Client: Which surface of the target does the binder cover?

Consultant: A patch of strands and neighbouring loops on UPF0311 protein ASD47_22965 from Caulobacter, whose sequence here may be just one domain. The binder is a nanobody that makes most of its contacts through CDR3. All structures and binding effects are predictions from modelled interfaces, not measurements.

Client: Here is the target: MFAVALGLATPVAAQAPADTAPTRLVFEEVVTMGPTQIIGDTPLGRRQRMPITGGTFKGEKLAGRVLPGADWQLVRADGTITINAEYMIETDDKVQIHVHNVGIVRLPKKDGDKFYMWAAPTFEAPIGRYDWLNQAIFVSKVEAAGDKDHPAARILIYQVD

And the starting nanobody: QVQLQESGGGLVQAGGSLRLSCAASAADISKYNMGWYRQAPGKERAAAAAAFSDGSTLAADSVKGRFTISRDNAKNTVYLQMNSLKPEDTAVYYCAAWNLLISNEMYWGQGTQVTVSS

Co-folded model of the target and the binder:
């Protein structure tokens, strides 16, 4: 008759997770925009296309230019605006990388509140120097960067570590 | 920076009409989206209507067919025509301006009171 020895496990106190996820800025873009192209009301919401006409990007590991593309924006019934941008970037050493940036824009409702403009970009880079873009999760902060004559957005790209 | 000043509020009987004006300065509104928001007593501020810089407009379901937003870029002014007013339209009405490619701020006026009596 084998007696099963019950191991007494001491309870391990649960530790609270950190309040913030570790991220670091890896590069920023300044993206130039063309005039908005209106589709209008669709069953999904108000559809519009904002052309991306060009721009630049810079960071420690890469720099270059933004190639043309578009942001397929949707204004939902609750006033939330979705970002759905697809474009290419080209590094100074002539490597082309696909960017798909999906996000949320919320307008402030009162004085002192700020815009909420955040997105989650994905990248498809060729294997090689820029393969690290294929290997991580990213988030981005979107900000105004233009003026009345030269509309533009700044996009700060953060890697989740 | 955009500076906004509303006018045209007041007391009106139910079924009546008012026209609000929002005069802008320090910036050309042709490059901005413009909107009217309202805050009823005890409620959060909510969008009533918007006139986008591309010329399109949007109205909240609660005011659709009764309120019409328009803009006059030459006068740097935005209007809200309010028809068939109801007591539940009683609120402070705020003009707003924004363009997310130009500024990280949404600009607000000081507000104008509209009171609709039964």
């Amino acid at each position: 008759m084998f007696a099963v020895a019950l191991g007494l496990a001491t309870p391990v106190a649960a530790q609270a997770p950190a309040d913030t996820a570790p991220t670091r800025l890896v590069f920023e873009e300044v993206v130039t925009m063309g005039p908005t192209q209106i589709i209008g009301d669709t069953p999904l919401g108000r559809r519009q296309r904002m052309p991306i006409t060009g721009g630049t990007f810079k960071g420690e590991k890469l720099a270059g230019r933004v190639l043309p593309g578009a942001d397929w924006q949707l204004v939902r019934a609750d006033g939330t605006i979705t970002i759905n941008a697809e474009y290419m970037i080209e590094t100074d050493d002539k490597v082309q990388i696909h960017v798909h940036n999906v996000g949320i824009v919320r307008l402030p409702k009162k004085d002192g509140d700020k815009f909420y403009m955040w997105a989650a970009p994905t990248f498809e880079a060729p294997i090689g120097r820029y393969d690290w873009l294929n290997q991580a999760i990213f988030v981005s902060k979107v900000e105004a960067a233009g003026d009345k004559d030269h509309p533009a957005a700044r996009i700060l790209i953060y890697q989740v570590d | 920076q955009v500076q906004l000043q509303e006018s045209g509020g007041g007391l009106v009987q139910a079924g009546g009409s008012l026209r609000l004006s929002c005069a802008a300065s320090a910036a050309d509104i042709s490059k901005y989206n413009m909107g009217w928001y309202r805050q009823a007593p005890g409620k959060e501020r909510a969008a009533a209507a918007a006139a986008f810089s591309d010329g399109s407009t949007l109205a909240a379901d609660s005011v659709k067919g009764r309120f019409t937003i328009s803009r006059d870029n030459a006068k740097n002014t935005v209007y809200l025509q309010m028809n068939s007013l109801k007591p539940e339209d009683t609120a402070v009405y705020y003009c707003a301006a924004w363009n997310l490619l130009i500024s990280n701020e949404m600009y607000w006026g000081q507000g104008t009171q509209v009171t609709v009596s039964s």

Consultant: Numbering is sequential along each chain, not by an antibody scheme. Changes are always in the nanobody. Each step starts from the baseline, the best design so far, and is carried forward only if it improves on it.

Client: True or false: with p.Ile102Tyr and p.Met106Ser, the nanobody no longer binds as well as the baseline.

Consultant: True, it is predicted to bind less well. In CDR3, Tyr102 keeps isoleucine's contacts with target Asp147 and Lys148, while Ser106 retains target Phe115 but loses Pro108. Serine may be too short and polar for that greasy patch.

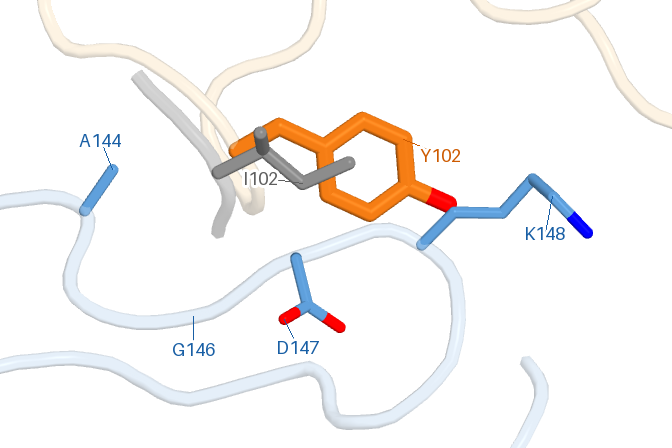
Close-up of p.Ile102Tyr with target Asp147 and Lys148, showing the old side chain gray, the new one orange and target residues blue. Each close-up shows one of several predicted models, with close polar atoms joined by dashes; the text counts only contacts that most of the models share.

Client: Do p.Asp54Lys and p.Ile102Asn make it bind better?

Consultant: No, predicted binding is far worse. Asp54 in CDR2 normally rests against target Ile38, and Ile102 against Asp147 and Lys148. The variant cannot be placed reliably on the target, so neither the charge reversal nor the lost hydrophobic side chain can be singled out.

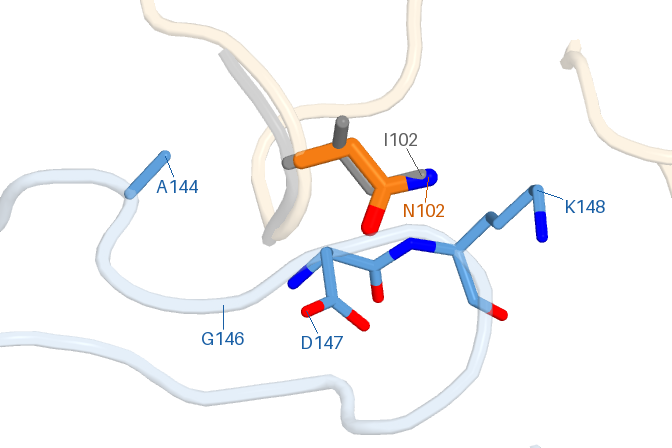
The p.Ile102Asn change with target Gly146, Asp147 and Lys148.

Client: Would p.Ser56Val, p.Thr57Ser, p.Leu100Ile and p.Leu101Arg help or hurt?

Consultant: Hurt, the model suggests. Leu101 sits among target Met33, Met50, Pro151, Ala152 and Ala153. Arginine loses both alanines and brings a charge into nonpolar surroundings, a plausible cost. Val56 trades a hydrogen bond to target Arg46 for packing, while Ile100 keeps leucine's partners and Ser57 has no lasting contact.

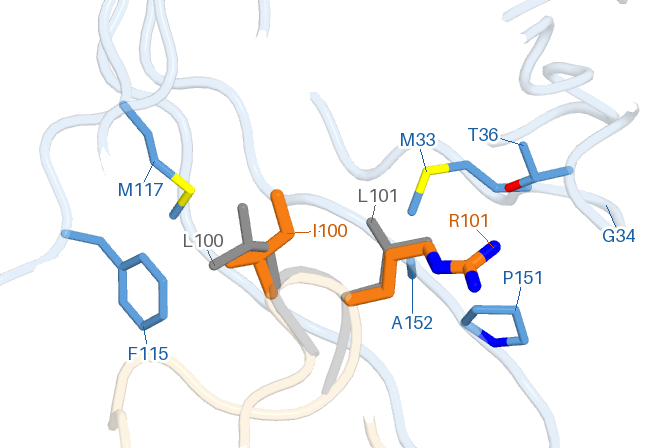
The p.Leu101Arg and p.Leu100Ile changes with target Met33, Phe115, Met117 and Pro151.

Client: Should the variant with p.Asp54Glu and p.Leu100Tyr be considered a downgrade?

Consultant: No, a predicted upgrade, and the new baseline. Tyr100 keeps leucine's contacts with target Phe115 and Met117, reaches Ile81 and Val105, and hydrogen bonds to Gln73. A large ring with a polar tip seems to suit this hydrophobic patch with its polar edge. Glu54 still rests on target Ile38, though its contribution is not isolated.

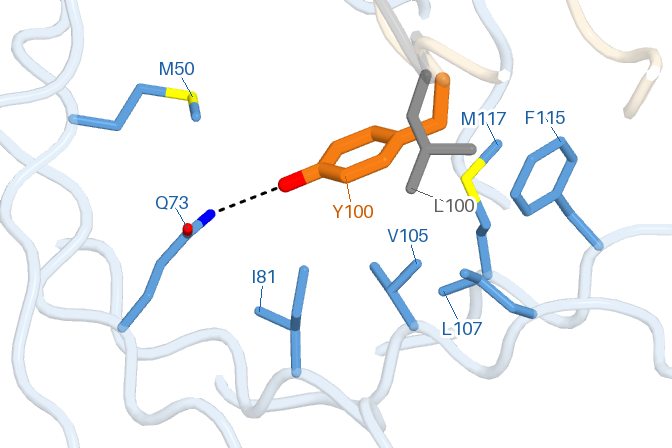
The p.Leu100Tyr change with target Gln73, Ile81, Val105, Phe115 and Met117.

Client: True or false: p.Asn33Asp, p.Leu58Ile, p.Ile102Tyr and p.Glu105Tyr leave it binding less well.

Consultant: False, it is expected to bind better, and all four are kept. Where glutamate only brushed target Phe115, Tyr105 lies along Gly112, Asp113 and Lys114. Tyr102 adds target Pro151, and nanobody Leu101 and Asn104 gain backbone hydrogen bonds to target Ala145 and Phe115, respectively. Asp33 and Ile58 make little or no contact, so the rings are the likelier contributors.

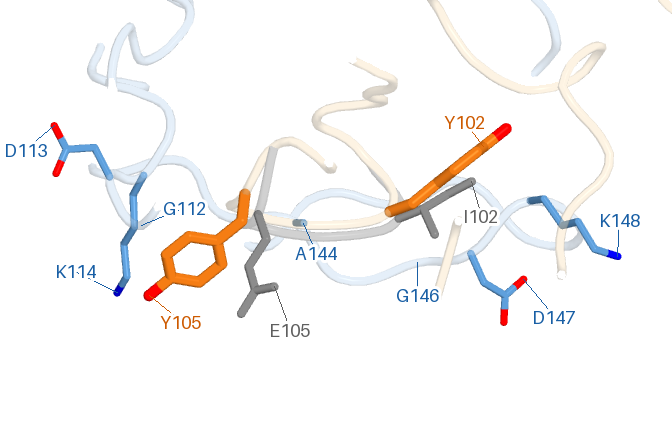
The p.Ile102Tyr and p.Glu105Tyr changes with target Gly112, Asp113, Lys114, Asp147 and Lys148.

Client: Does binding improve with p.Lys31Ile, p.Leu101Ile, p.Ser103Gly and p.Met106Leu?

Consultant: No, it drops sharply in the prediction. Ile101 loses target Ala152 and Ala153, plus the backbone hydrogen bonds to Ala145 and Gly146. Isoleucine branches closer to the backbone than leucine, which may spoil the fit. Leu106 also loses target Leu107, and Gly103 could loosen the loop. Ile31 in CDR1 still meets target Lys148.

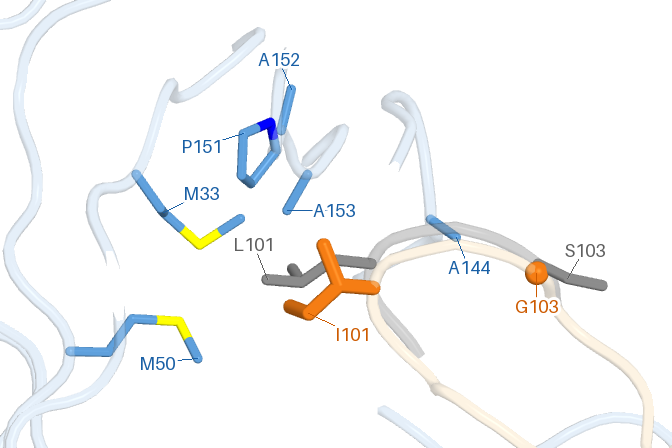
The p.Leu101Ile and p.Ser103Gly changes with target Met33, Met50, Ala144, Ala152 and Ala153.

Client: Would p.Tyr102Phe and p.Asn104Ser help or hurt the interaction?

Consultant: They are predicted to hurt. Phe102, lacking the hydroxyl, no longer reaches target Pro151. Ser104 keeps the backbone pairing with target Phe115 but loses the hydrogen bond to the backbone of Ala144, probably because it is shorter. Either loss could matter.

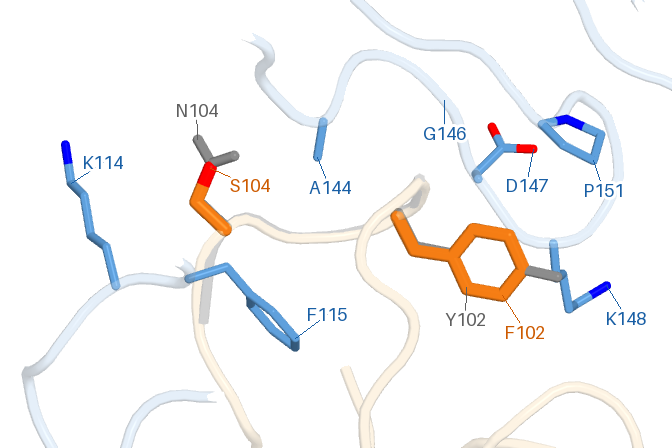
The p.Asn104Ser and p.Tyr102Phe changes with target Phe115, Ala144, Lys148 and Pro151.

Client: Is the combination of p.Glu54Asp, p.Ile58Leu, p.Tyr100Met and p.Met106Ala a downgrade?

Consultant: Yes, a predicted downgrade. Met100 gives up target Gln73 and Ile81, and Ala106 loses Leu107 and Phe115. Asp54 gains a salt bridge to target Arg46, and Leu58 remains peripheral. The thinner CDR3 packing appears to outweigh that new charge pair.

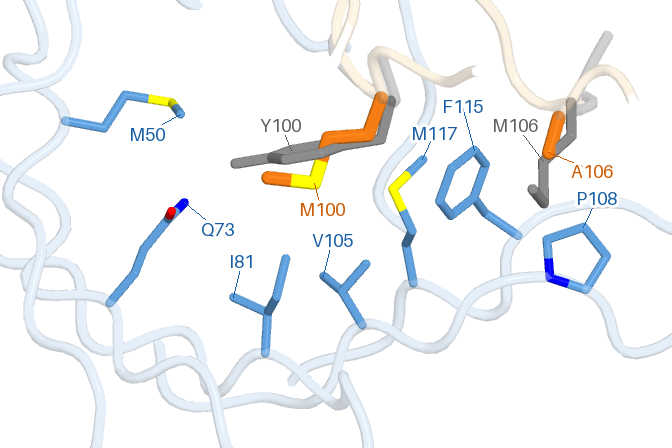
The p.Tyr100Met and p.Met106Ala changes with target Gln73, Ile81, Pro108 and Phe115.

Client: True or false: with p.Ser56Trp and p.Ser103Val, it falls behind the baseline.

Consultant: False, modelled binding is about the same, so the baseline stays. Trp56 replaces serine's hydrogen bond to target Arg46 with one to Gln48 and spreads over Ile38, Gly40, Arg46 and Val75. Val103 remains marginal. Meanwhile nanobody Leu101 loses target Ala152, and Tyr105 loses Gly112 and Asp113, so gains in CDR2 may be cancelled in CDR3.

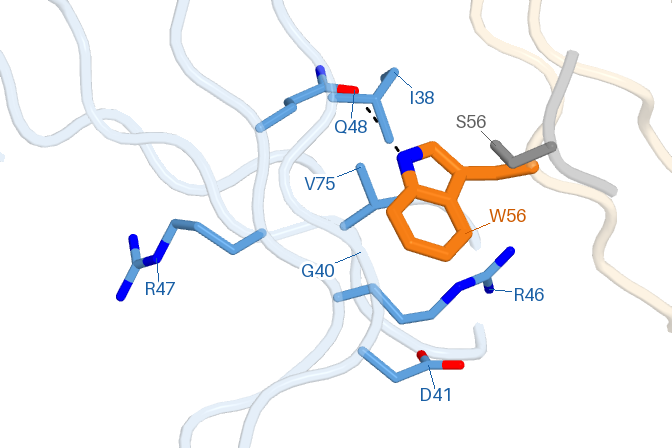
The p.Ser56Trp change with target Ile38, Gly40, Arg46, Gln48 and Val75.

Client: Do p.Lys31Arg and p.Leu101Glu strengthen binding?

Consultant: No, computed binding is much weaker. Glu101 keeps only the two target methionines, losing Pro151, Ala152, Ala153 and both backbone hydrogen bonds. A carboxylate is probably costly in so nonpolar a site. Arg31 gains a salt bridge to target Asp149 and a hydrogen bond to the backbone of Lys148, but also sits near that lysine's positive charge.

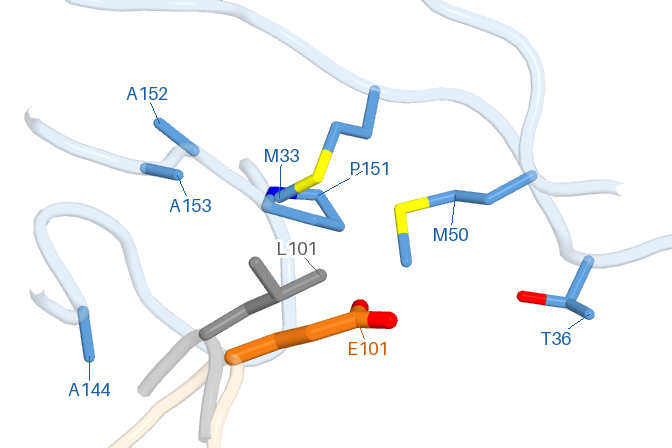
The p.Leu101Glu change with target Met33, Met50, Pro151, Ala152 and Ala153.

Client: Would p.Phe52Tyr and p.Thr57Pro help or hurt?

Consultant: Help, by the prediction, and both join the baseline. Tyr52 grazes target Arg46 and Gly79 as well as Val75, Pro57 just reaches Arg46, and nanobody Ser56 now hydrogen bonds to Arg46 through the backbone. Such light contacts hardly explain the gain, though proline may steady CDR2.

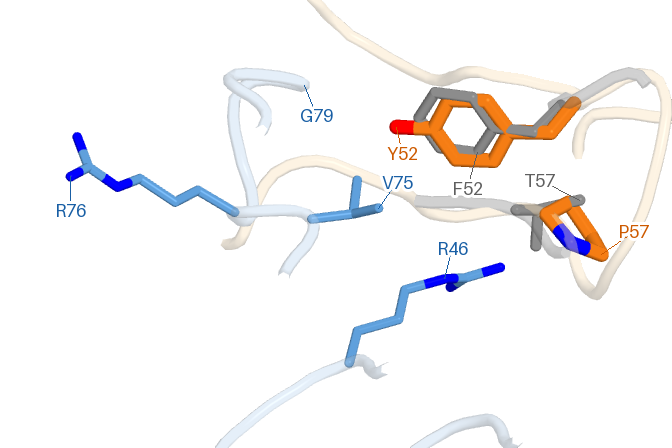
The p.Phe52Tyr and p.Thr57Pro changes with target Arg46, Val75 and Gly79.

Client: Should I count p.Tyr100Met, p.Tyr102Ile, p.Asn104Asp and p.Tyr105Glu together as a downgrade?

Consultant: Yes, a large predicted one. Met100 again loses target Gln73 and Ile81, and Glu105 lets go of most of the Gly112 to Lys114 stretch. Asp104 keeps its hydrogen bonds but loses target Lys114, while Ile102 keeps tyrosine's partners. Removing three rings at once probably strips too much packing.

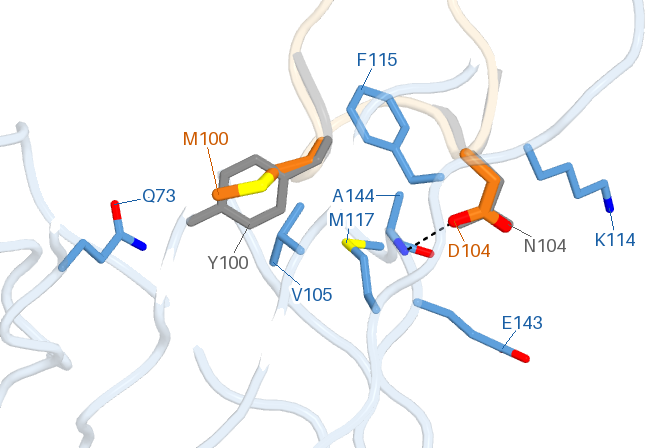
The p.Tyr100Met and p.Asn104Asp changes with target Gln73, Lys114, Phe115 and Ala144.

Client: True or false: p.Ile58Met and p.Leu101Val weaken binding.

Consultant: True, in the model. Val101 preserves the backbone hydrogen bonds but, being shorter, misses target Ala152 and Ala153. Met58 adds target Arg46 to its contact with Ala77, apparently without compensating. Every replacement of nanobody Leu101 so far loses those two alanines.

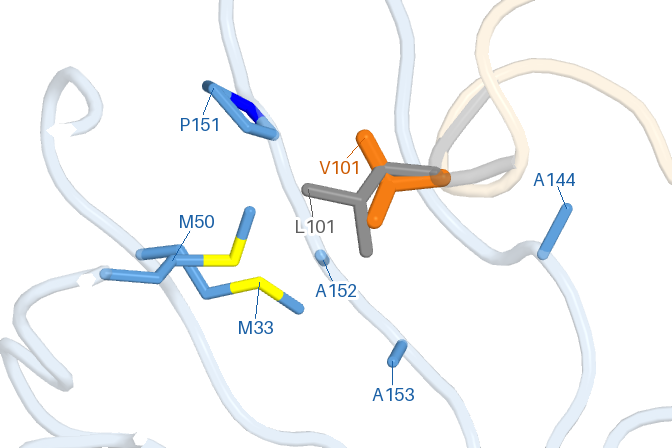
The p.Leu101Val change with target Met33, Pro151, Ala152 and Ala153.

Client: Does it bind better with p.Glu54Tyr and p.Tyr105Leu?

Consultant: No, it is expected to bind worse. Tyr54 adds target Thr36 alongside Ile38, but Leu105 holds only Lys114, losing Gly112 and Asp113. That target loop seems to prefer a broad ring to a compact hydrophobic side chain.

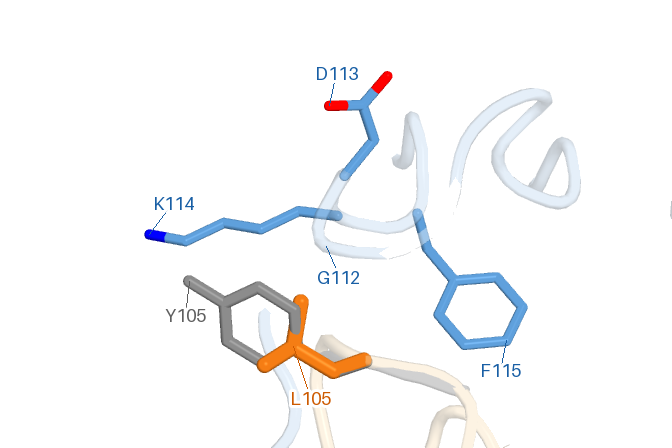
The p.Tyr105Leu change with target Gly112, Asp113 and Lys114.

Client: Would p.Pro57Phe and p.Tyr102Asp help or hurt?

Consultant: Hurt, and the predicted loss is large. Asp102 loses target Lys148 and stays beside Asp147, where like charges may repel. Phe57 finds no stable partner, and nanobody Ser56 loses the backbone form of its bond to target Arg46. A new salt bridge from nanobody Lys31 to target Asp149 does not rescue the variant.

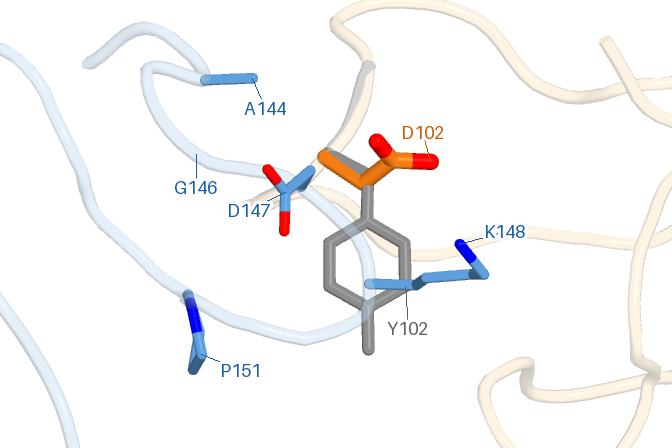
The p.Tyr102Asp change with target Asp147, Lys148 and Pro151.

Client: Is the variant with p.Gly55Ala and p.Pro57Asp a downgrade?

Consultant: Yes, according to the prediction. Ala55 loses glycine's faint contact with target Ile38, and Asp57 leaves Arg46. The backbone hydrogen bond from nanobody Ser56 to target Arg46 disappears, although Tyr52 gains a bond to target Gly79. Glycine and proline have unusual backbone preferences, so replacing them may reshape CDR2.

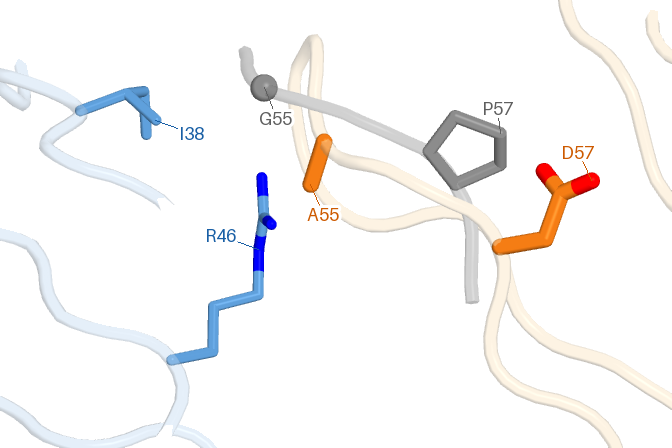
The p.Gly55Ala and p.Pro57Asp changes with target Ile38 and Arg46.

Client: True or false: with p.Ser56Lys, p.Tyr100His, p.Ser103Asn and p.Asn104Tyr, it no longer matches the baseline.

Consultant: True, predicted binding is far poorer. No trustworthy binding mode emerges, so there are no new contacts to compare. The changes put at risk the nanobody's hydrogen bonds to target Arg46, Gln73, Phe115 and Ala144, but which change is responsible is unclear.

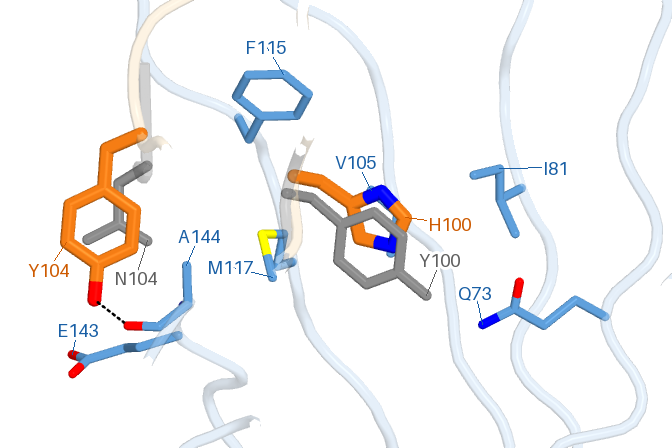
The p.Tyr100His and p.Asn104Tyr changes with target Gln73, Ile81, Phe115 and Ala144.

Client: Do p.Tyr100Arg and p.Tyr102Asp improve binding?

Consultant: No, modelled binding falls steeply. Arg100 still hydrogen bonds to target Gln73, but loses Ile81 and puts a charge on the hydrophobic patch. Asp102 again loses target Lys148, and nanobody Leu101 loses its backbone bond to target Ala145. Both variants with Asp102 fare poorly, so arginine's share is uncertain.

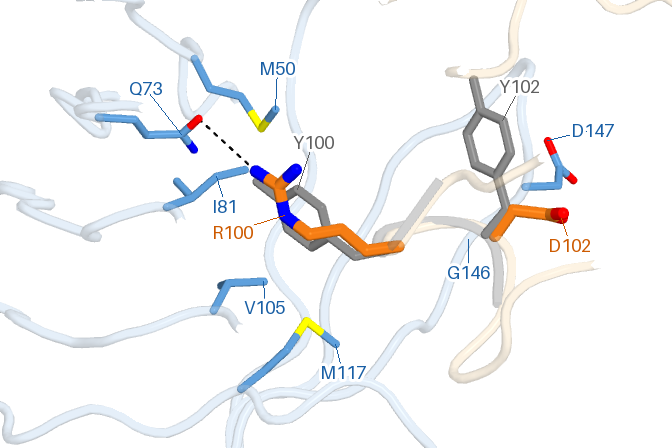
The p.Tyr100Arg and p.Tyr102Asp changes with target Gln73, Ile81, Val105 and Asp147.

Client: Which design is best overall?

Consultant: The one carrying p.Asn33Asp, p.Phe52Tyr, p.Asp54Glu, p.Thr57Pro, p.Leu58Ile, p.Leu100Tyr, p.Ile102Tyr and p.Glu105Tyr. It is predicted to bind far better than the start, with a confidently modelled interface.

Its sequence is: QVQLQESGGGLVQAGGSLRLSCAASAADISKYDMGWYRQAPGKERAAAAAAYSEGSPIAADSVKGRFTISRDNAKNTVYLQMNSLKPEDTAVYYCAAWNYLYSNYMYWGQGTQVTVSS

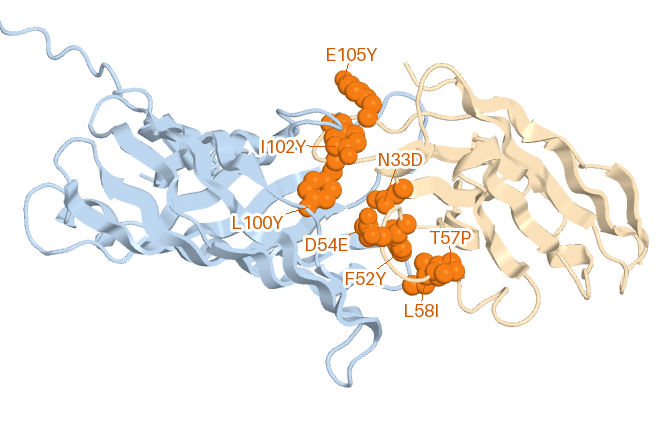
The whole final complex, target pale blue and nanobody pale orange, with side chains that differ from the start as orange spheres.

Client: So what does this target want from a binder?

Consultant: The predictions favor a CDR3 that combines close packing with backbone hydrogen bonds. They favor tyrosine at nanobody position 100, covering target Ile81, Val105, Phe115 and Met117 while bonding to Gln73. At 101 they favor leucine, reaching target Ala152 and Ala153 and pairing with the backbone of Ala145 and Gly146.

Around these, they favor tyrosines at 102 and 105 to lie along the target's loops, asparagine at 104 to bond with target Ala144, and methionine at 106 to span target Leu107, Pro108 and Phe115. In CDR2, Tyr52, Gly55 and Pro57 are preferred, possibly for loop shape.

They disfavor charges at 100 and 101, isoleucine or valine at 101, aspartate at 102 and small side chains at 106, and extra contacts elsewhere do not appear to repay losses in CDR3. Because the changes come in groups, each of these preferences remains an inference.